Side chain changes in a nanobody against ribosomal protein uS9

The target is small ribosomal subunit protein uS9: MTHAKVIDGRYYGTGKRKNAIARVFLSSGAGNVTVNGRTFDNYFPREILRIIAMQPFAALGKENQFDVEVNVRGGGVSSQAEAVRHGIARALVRLDEHNKPTLKRAGYLTRDARKKERKKPGQPGARKKFQYSKR

The starting nanobody, numbered sequentially rather than by an antibody scheme: EVQLVESGGGVVQPGGSLRLSCAASGFTFSDPFMSWVRQAPGKGPEWVSAIMGGGKKTYYADSVKGRFTISRDNSKNTLYLQMNSLRPEDTALYYCAKDLAFFDGDLSGISSQGTLVTVSS

Predicted starting complex, target first:
């Protein structure tokens, strides 16, 4: 069983894309979205960016069932929209792990790079010169 | 490996119609959004249209609403763009993309060749 990350009755997810980092908080609601204290359409005035950010809800058929609060920083506005998408997807998995297969198959849970081998690798060799005790 | 191959482009007079096709392989076609993006000579890429994986929701840029229709046939792994009432400003190289492709001034996320649409009198 995956522990839900619940803070003040909300599900938390962090998303990243390039230099953009989005902290996403989901709660039950009517579909209200705020980004950095601004309304969704004010922060992302281009419709394609709002569609990108909301893709995880569309993939699950769960539009307008959650209120979303986002604190996003770094990167450009397009990277921020993708970071929000990633954070929403991760929060949705924490809310209900049964969401994971659909979101993973759609590609919203992964960083877009083959360097995912670094997920597994304790690579022997050069990395043993770490700063700390093991350095 | 994801492969997308566009076809159906050509030369057409203003007011004419064309239907673009995109053959897809290397992924479960029915899962992701699919989109069309275009790039006119000397301009940055412009998102044109998108369609949800199940096909029930479609989205269009303001510049093409009412003239273009996106569709998909999940049994044939094929995405379509019906373009009606074409204008000279629709002249561009058209690409299909898996997901909602997003561009920071180039097409670095697009690996296909595209299909050229030229609208001229």
């Amino acid at each position: 069983m995956t522990h839900a990350k619940v803070i003040d009755g909300r599900y938390y997810g962090t998303g990243k894309r390039k230099n953009a980092i989005a902290r996403v908080f989901l709660s039950s609601g009517a579909g209200n979205v705020t980004v950095n204290g601004r309304t969704f359409d004010n922060y992302f005035p281009r419709e394609i960016l709002r569609i990108i950010a909301m893709q995880p809800f569309a993939a699950l058929g769960k539009e307008n069932q959650f209120d979303v609060e986002v604190n996003v920083r770094g990167g450009g506005v397009s990277s921020q929209a993708e970071a929000v998408r990633h954070g929403i997807a991760r929060a949705l998995v924490r809310l209900d792990e049964h969401n994971k297969p659909t979101l993973k198959r759609a590609g919203y849970l992964t960083r877009d790079a083959r360097k995912k081998e670094r997920k597994k690798p304790g690579q022997p060799g050069a990395r043993k010169k770490f700063q700390y005790s093991k350095r | 490996e994801v492969q997308l191959v566009e076809s159906g482009g050509g030369v057409v007079q203003p007011g004419g119609s064309l239907r673009l096709s995109c053959a897809a392989s290397g992924f479960t076609f029915s899962d992701p959004f699919m989109s069309w993006v275009r790039q006119a000579p000397g301009k940055g890429p412009e998102w044109v249209s998108a369609i949800m994986g199940g096909g029930k929701k479609t989205y269009y840029a303001d510049s093409v609403k009412g003239r273009f229709t996106i569709s998909r046939d999940n049994s044939k792994n094929t995405l379509y763009l019906q373009m009606n009432s074409l204008r000279p400003e629709d002249t561009a190289l058209y690409y299909c993309a898996k997901d909602l492709a997003f561009f920071d001034g180039d097409l670095s996320g697009i690996s296909s060749q595209g299909t050229l649409v030229t609208v001229s009198s």

Nothing was measured at the bench, and all structures and effects on binding are computed predictions.

The first candidate was F33E/F102I. Binder F33 rested against target Q55 and A58, while F102 only grazed target I48. The predicted effect was negative, and the starting design was kept. The candidate could not be placed reliably on the target. Putting a charge where a ring had covered alanine may have been costly, though the two changes were not tested apart.

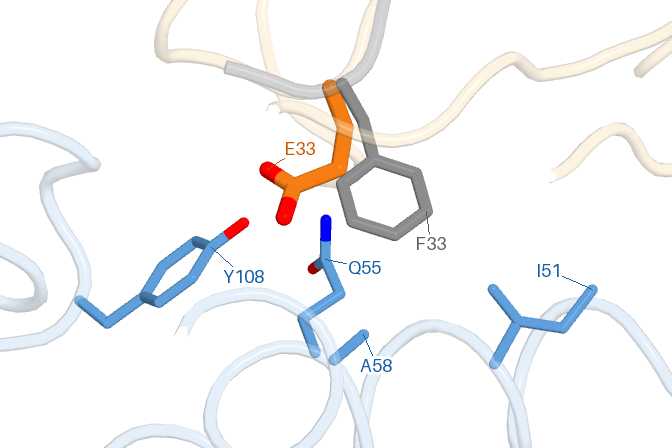
F33E overlaid on the earlier pose, with the old side chain in gray, the new one in orange and target I51, Q55, A58 and Y108 in blue. In every panel, a dashed line is a polar contact in that particular model; the text follows the consensus of the predictions, so the two can differ.

L100F replaced a binder leucine that lay against target I48, I52 and Q55. It was predicted to boost binding and became the best design so far. In a shifted pose, F100 kept those partners and also reached I51. The larger ring probably covered this hydrophobic helical surface more fully.

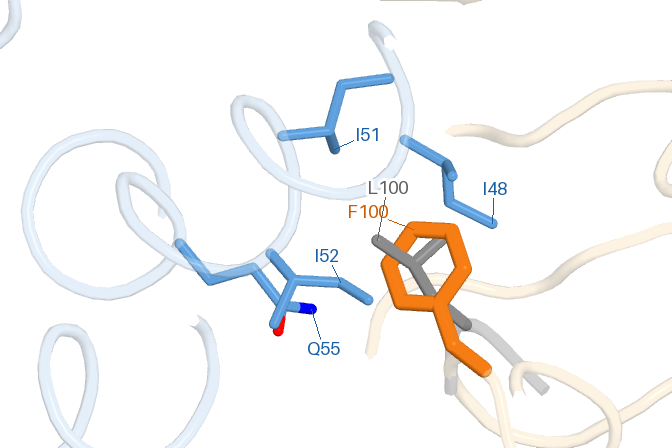
L100F among target I48, I51, I52 and Q55, with the old binder overlaid on the new pose.

D104G/G105V altered two binder residues that had no stable contact in that pose. The candidate ranked far worse in silico and was dropped. No dependable pose emerged, so contacts do not explain the loss, although moving a glycine could have changed the loop's preferred shape.

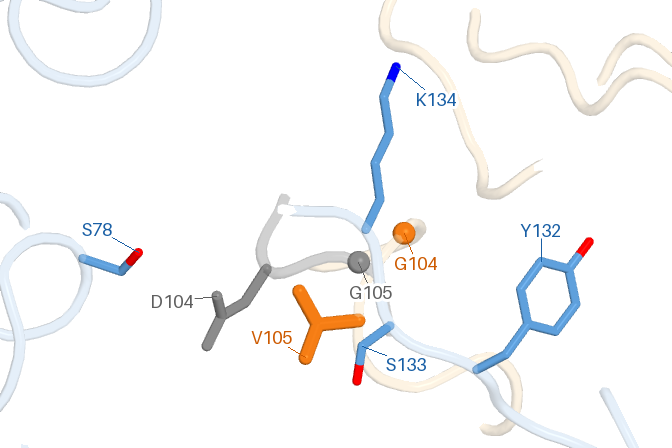
D104G/G105V overlaid on the earlier pose, with target S78, Y132, S133 and K134.

F100G/G105P changed the ring lying on target I48, I51, I52 and Q55, along with a glycine that had no steady partner. The pair was expected to hurt binding badly and was set aside. Its placement was uncertain. Glycine offers no side chain for the isoleucines to meet and proline restricts the backbone, so either could have contributed.

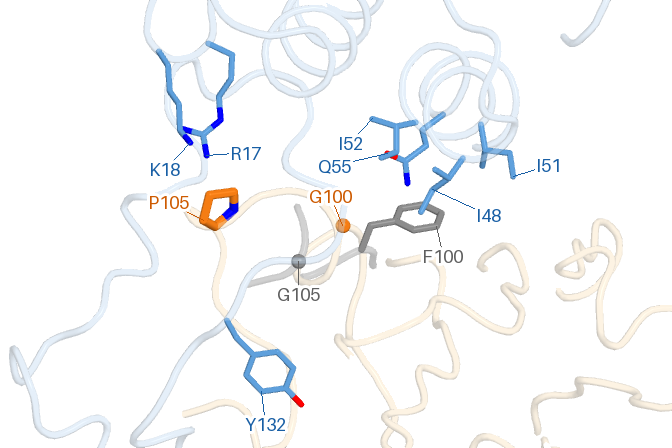
F100G/G105P overlaid on the earlier pose, with target residues including I48, I51, I52 and Q55.

In P32F/G53P, neither original binder residue touched the target consistently. This candidate outperformed the best design so far in silico, and both changes joined F100. The pose moved and F32 settled against target A106, while P53 had no stable contact. The new hydrophobic contact is a plausible reason, but proline may also have helped by stiffening its loop.

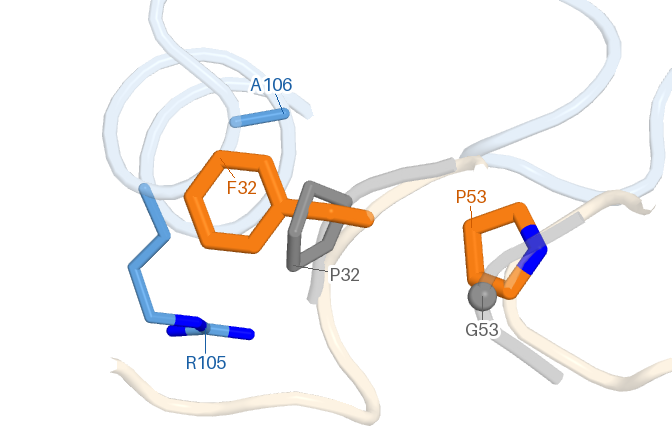
P32F/G53P with target R105 and A106.

Next came M52S/F103L. Binder M52 sat against target A58, and F103 against target L49, I52, S78 and E82. The predicted effect was positive, and both changes were carried forward. S52 only brushed A58 and L103 lay on I48, but in the new pose binder P53 met target A59 and binder K57 leaned on target E63. The smaller side chains may have let the whole nanobody seat better, even as they gave up contacts of their own.

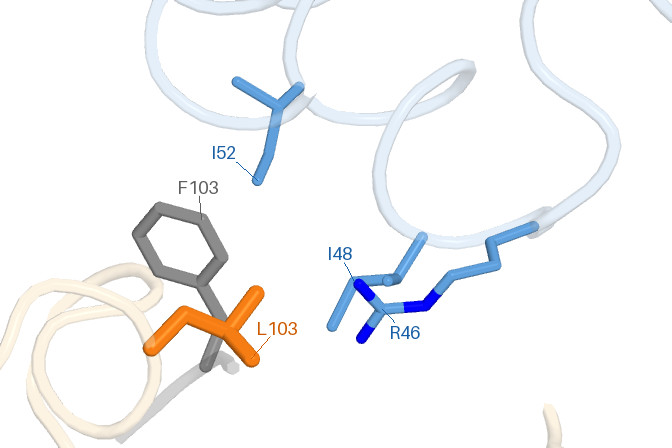
F103L with target R46, I48 and I52, the old binder overlaid on the new pose.

D99S replaced a binder aspartate that formed a hydrogen bond with target Q55. It was predicted to diminish binding sharply, so D99 stayed. The pose shifted, leaving serine in only faint contact with target Q55 and R85. The shorter, neutral side chain probably could not reproduce the aspartate's polar interaction.

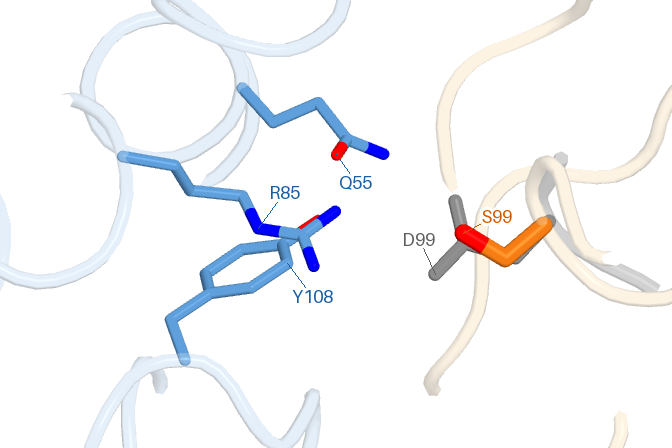
D99S with target Q55, R85 and Y108.

G109E put an acidic side chain on a binder position with no stable target contact. It underperformed in silico and was not kept. The pose moved, but E109 found no partner either, leaving the loss unexplained by contacts.

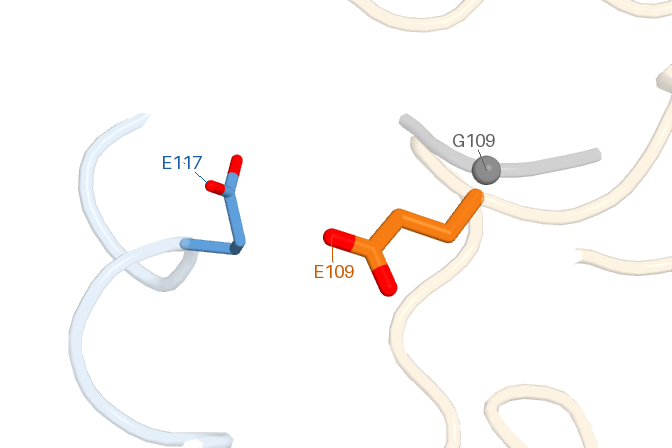
G109E with target E117.

F32Y/F100L changed two binder rings, one on target A106 and the other across target I48, I51, I52 and Q55. The predicted effect was strongly negative, and both phenylalanines were retained. In the altered pose, Y32 merely skimmed R105 and A106, and L100 held only I48 and I52. Leucine had already ranked below phenylalanine at 100, and the tyrosine hydroxyl may have added a poor fit beside A106.

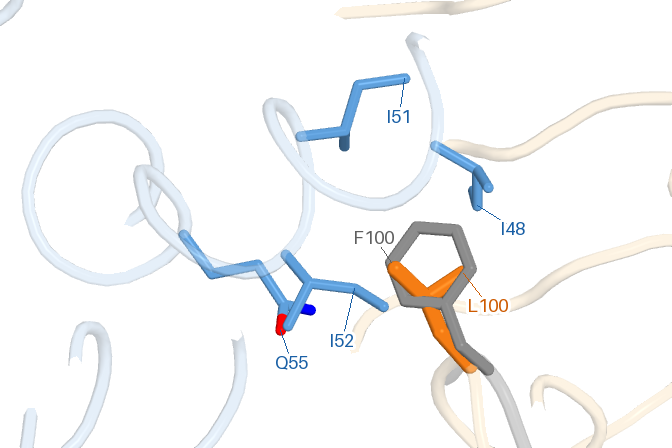
F100L with target I48, I51, I52 and Q55.

D104K reversed the charge of a binder residue that by now formed a salt bridge with target R17 while lying close to acidic target E82. Predicted binding was essentially unchanged, and D104 stayed. With a shift in pose, K104 paired with E82 but came near basic target R85. On this patch of mixed charge, each residue seems to have brought both an attraction and a repulsion.

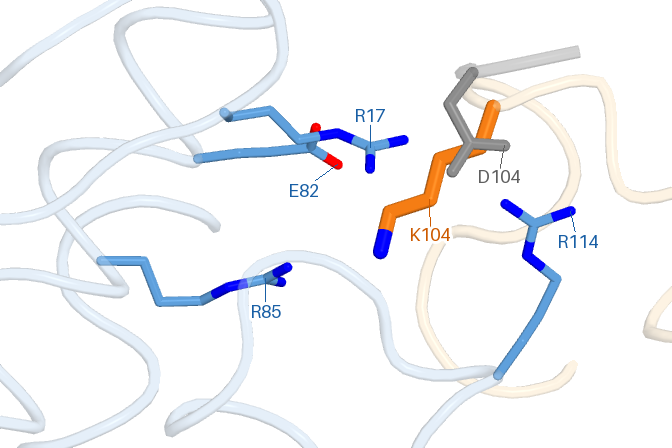
D104K with target R17, E82, R85 and R114.

Y59E/F100A replaced the binder tyrosine on target I51 and the ring spanning target I48, I51, I52 and Q55. In silico it ranked far below the best design so far and was discarded. No reliable pose was found. Trading two rings for a charge and a methyl group likely left the isoleucines poorly covered, though the share of each change is unknown.

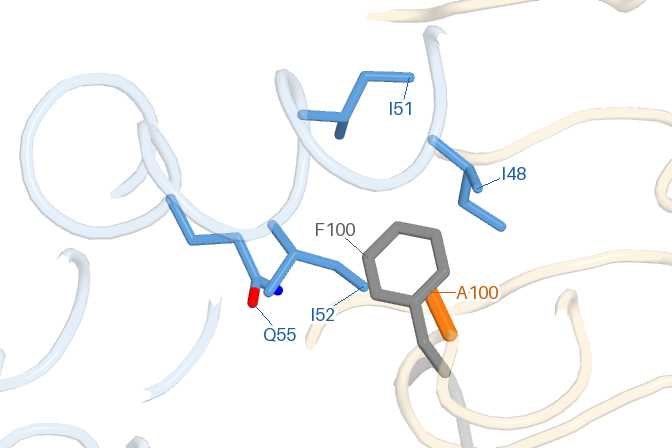
F100A overlaid on the earlier pose, with target I48, I51, I52 and Q55.

D99Q exchanged the aspartate bonded to target Q55 for a longer, neutral amide. This change was expected to hurt greatly and was not adopted. Yet Q99 formed hydrogen bonds with target Q55, Y108 and the backbone of A106, and also lay against Y108, while binder D104 gained a salt bridge to target K18 in the shifted pose. These contacts do not account for the result. Since serine also fared badly, the charge or exact geometry of aspartate may matter more than added hydrogen bonds.

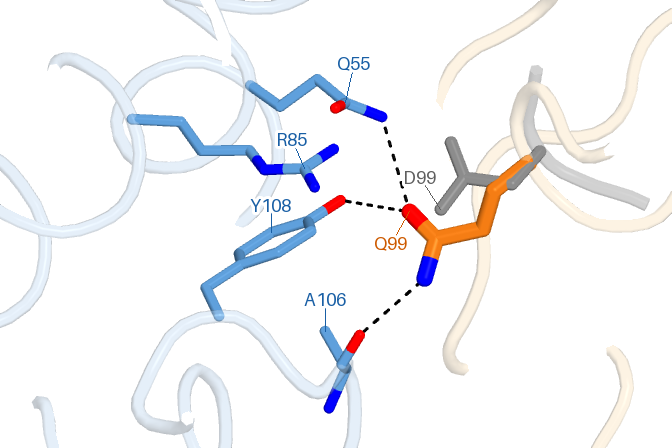
D99Q with target Q55, R85, A106 and Y108.

G105Q added a polar side chain where the binder had no consistent contact. The predicted effect was neutral, and glycine was kept. Although the pose moved, Q105 also lacked a steady partner, which suggests that the position can accept a side chain without benefiting from it.

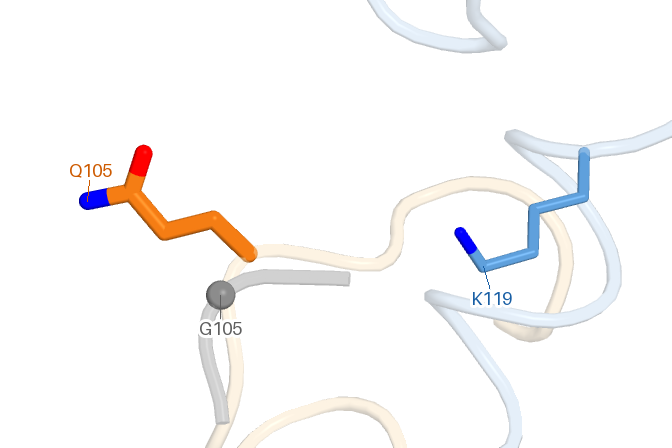
G105Q with target K119.

F100L/G109N altered the ring on target I48, I51, I52 and Q55 together with a glycine lacking stable contacts. The pair was predicted to diminish binding and was left behind. In a shifted pose, L100 kept I48, I52 and Q55 but lost I51, and N109 gained no lasting contact. Losing I51 fits the earlier leucine comparisons, although a cost from N109 cannot be excluded.

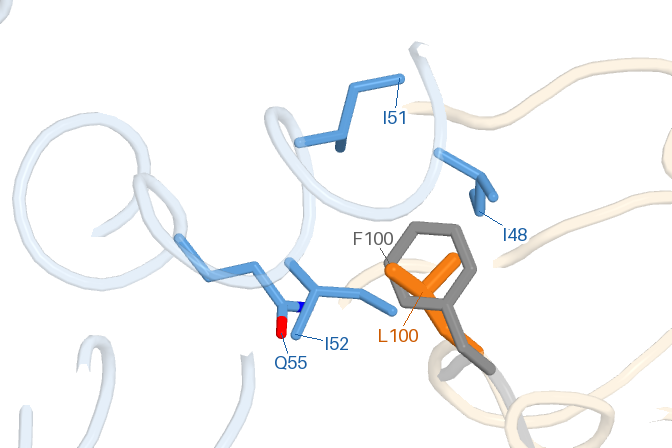
F100L with target I48, I51, I52 and Q55.

F100P/D104P placed prolines at the binder position covering the target's isoleucine patch and at the one paired with target R17. The candidate underperformed by a wide margin in silico, and neither change was kept. It had no trustworthy pose. Loss of the ring, loss of the salt bridge and a constrained loop are all possible causes.

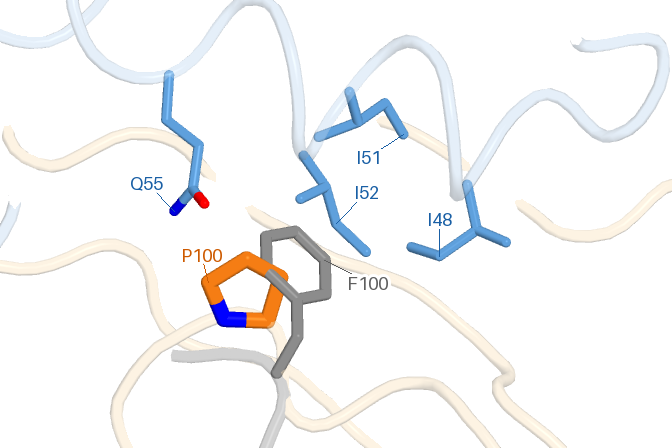
F100P overlaid on the earlier pose, with target I48, I51, I52 and Q55.

F100S/S108D changed the same ring on target I48, I51, I52 and Q55, plus a binder serine with no steady partner. The predicted effect was large and negative, so the candidate was dropped. Its position on the target could not be settled. A small polar residue probably suits the isoleucines poorly, but S108D was never tested alone.

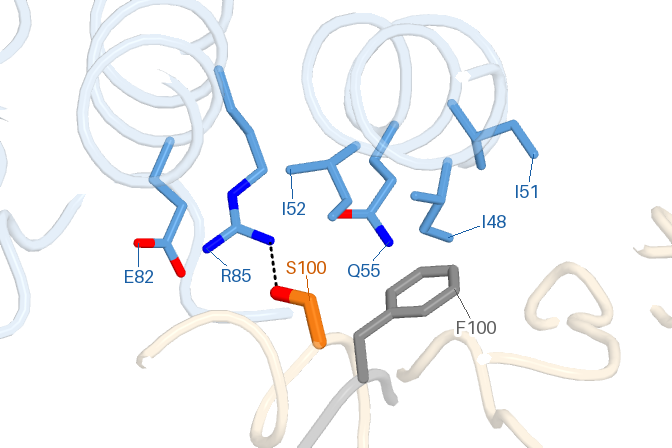
F100S overlaid on the earlier pose, with target I48, I51, I52, Q55, E82 and R85.

The best design overall carried P32F/M52S/G53P/L100F/F103L. It ranked far better than the start in silico, and its interface was predicted with confidence.

Its sequence: EVQLVESGGGVVQPGGSLRLSCAASGFTFSDFFMSWVRQAPGKGPEWVSAISPGGKKTYYADSVKGRFTISRDNSKNTLYLQMNSLRPEDTALYYCAKDFAFLDGDLSGISSQGTLVTVSS

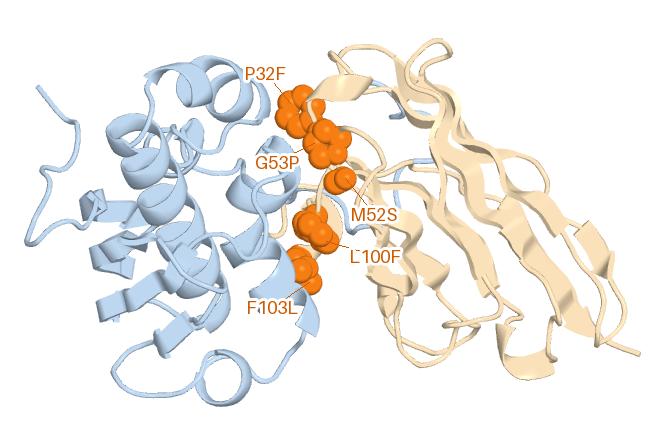
The final complex, with the target in pale blue, the binder in pale orange and side chains that differ from the start as orange spheres.

The predictions favor a binder that covers the target's helical patch of I48, I51, I52 and Q55 with large hydrophobic side chains. Phenylalanine at binder position 100 has the clearest support, and in the final model W47, Y59, F102 and L103 joined it on I48 or I51, with F33 on Q55 and A58. They also favor aspartate at 99, hydrogen bonded to target Q55, where neither serine nor glutamine could substitute.

Around this core, the predictions favor binder F32 and P53, which ended up on target A106 and A59, and the smaller S52 and L103, although each pair was judged only as a pair. Binder D31, D104 and D106 formed modelled salt bridges with target R105, R17 and R114, respectively. Of these only 104 was varied, and it accepted either charge.

The changes to avoid, by these predictions, are shrinking F100, replacing D99 and putting glutamate at 109. Glutamate at 33 or 59, tyrosine at 32 and prolines at 100, 104 or 105 are also suspect, though each appeared only alongside another change. Extra contacts in a model did not by themselves mean better predicted binding.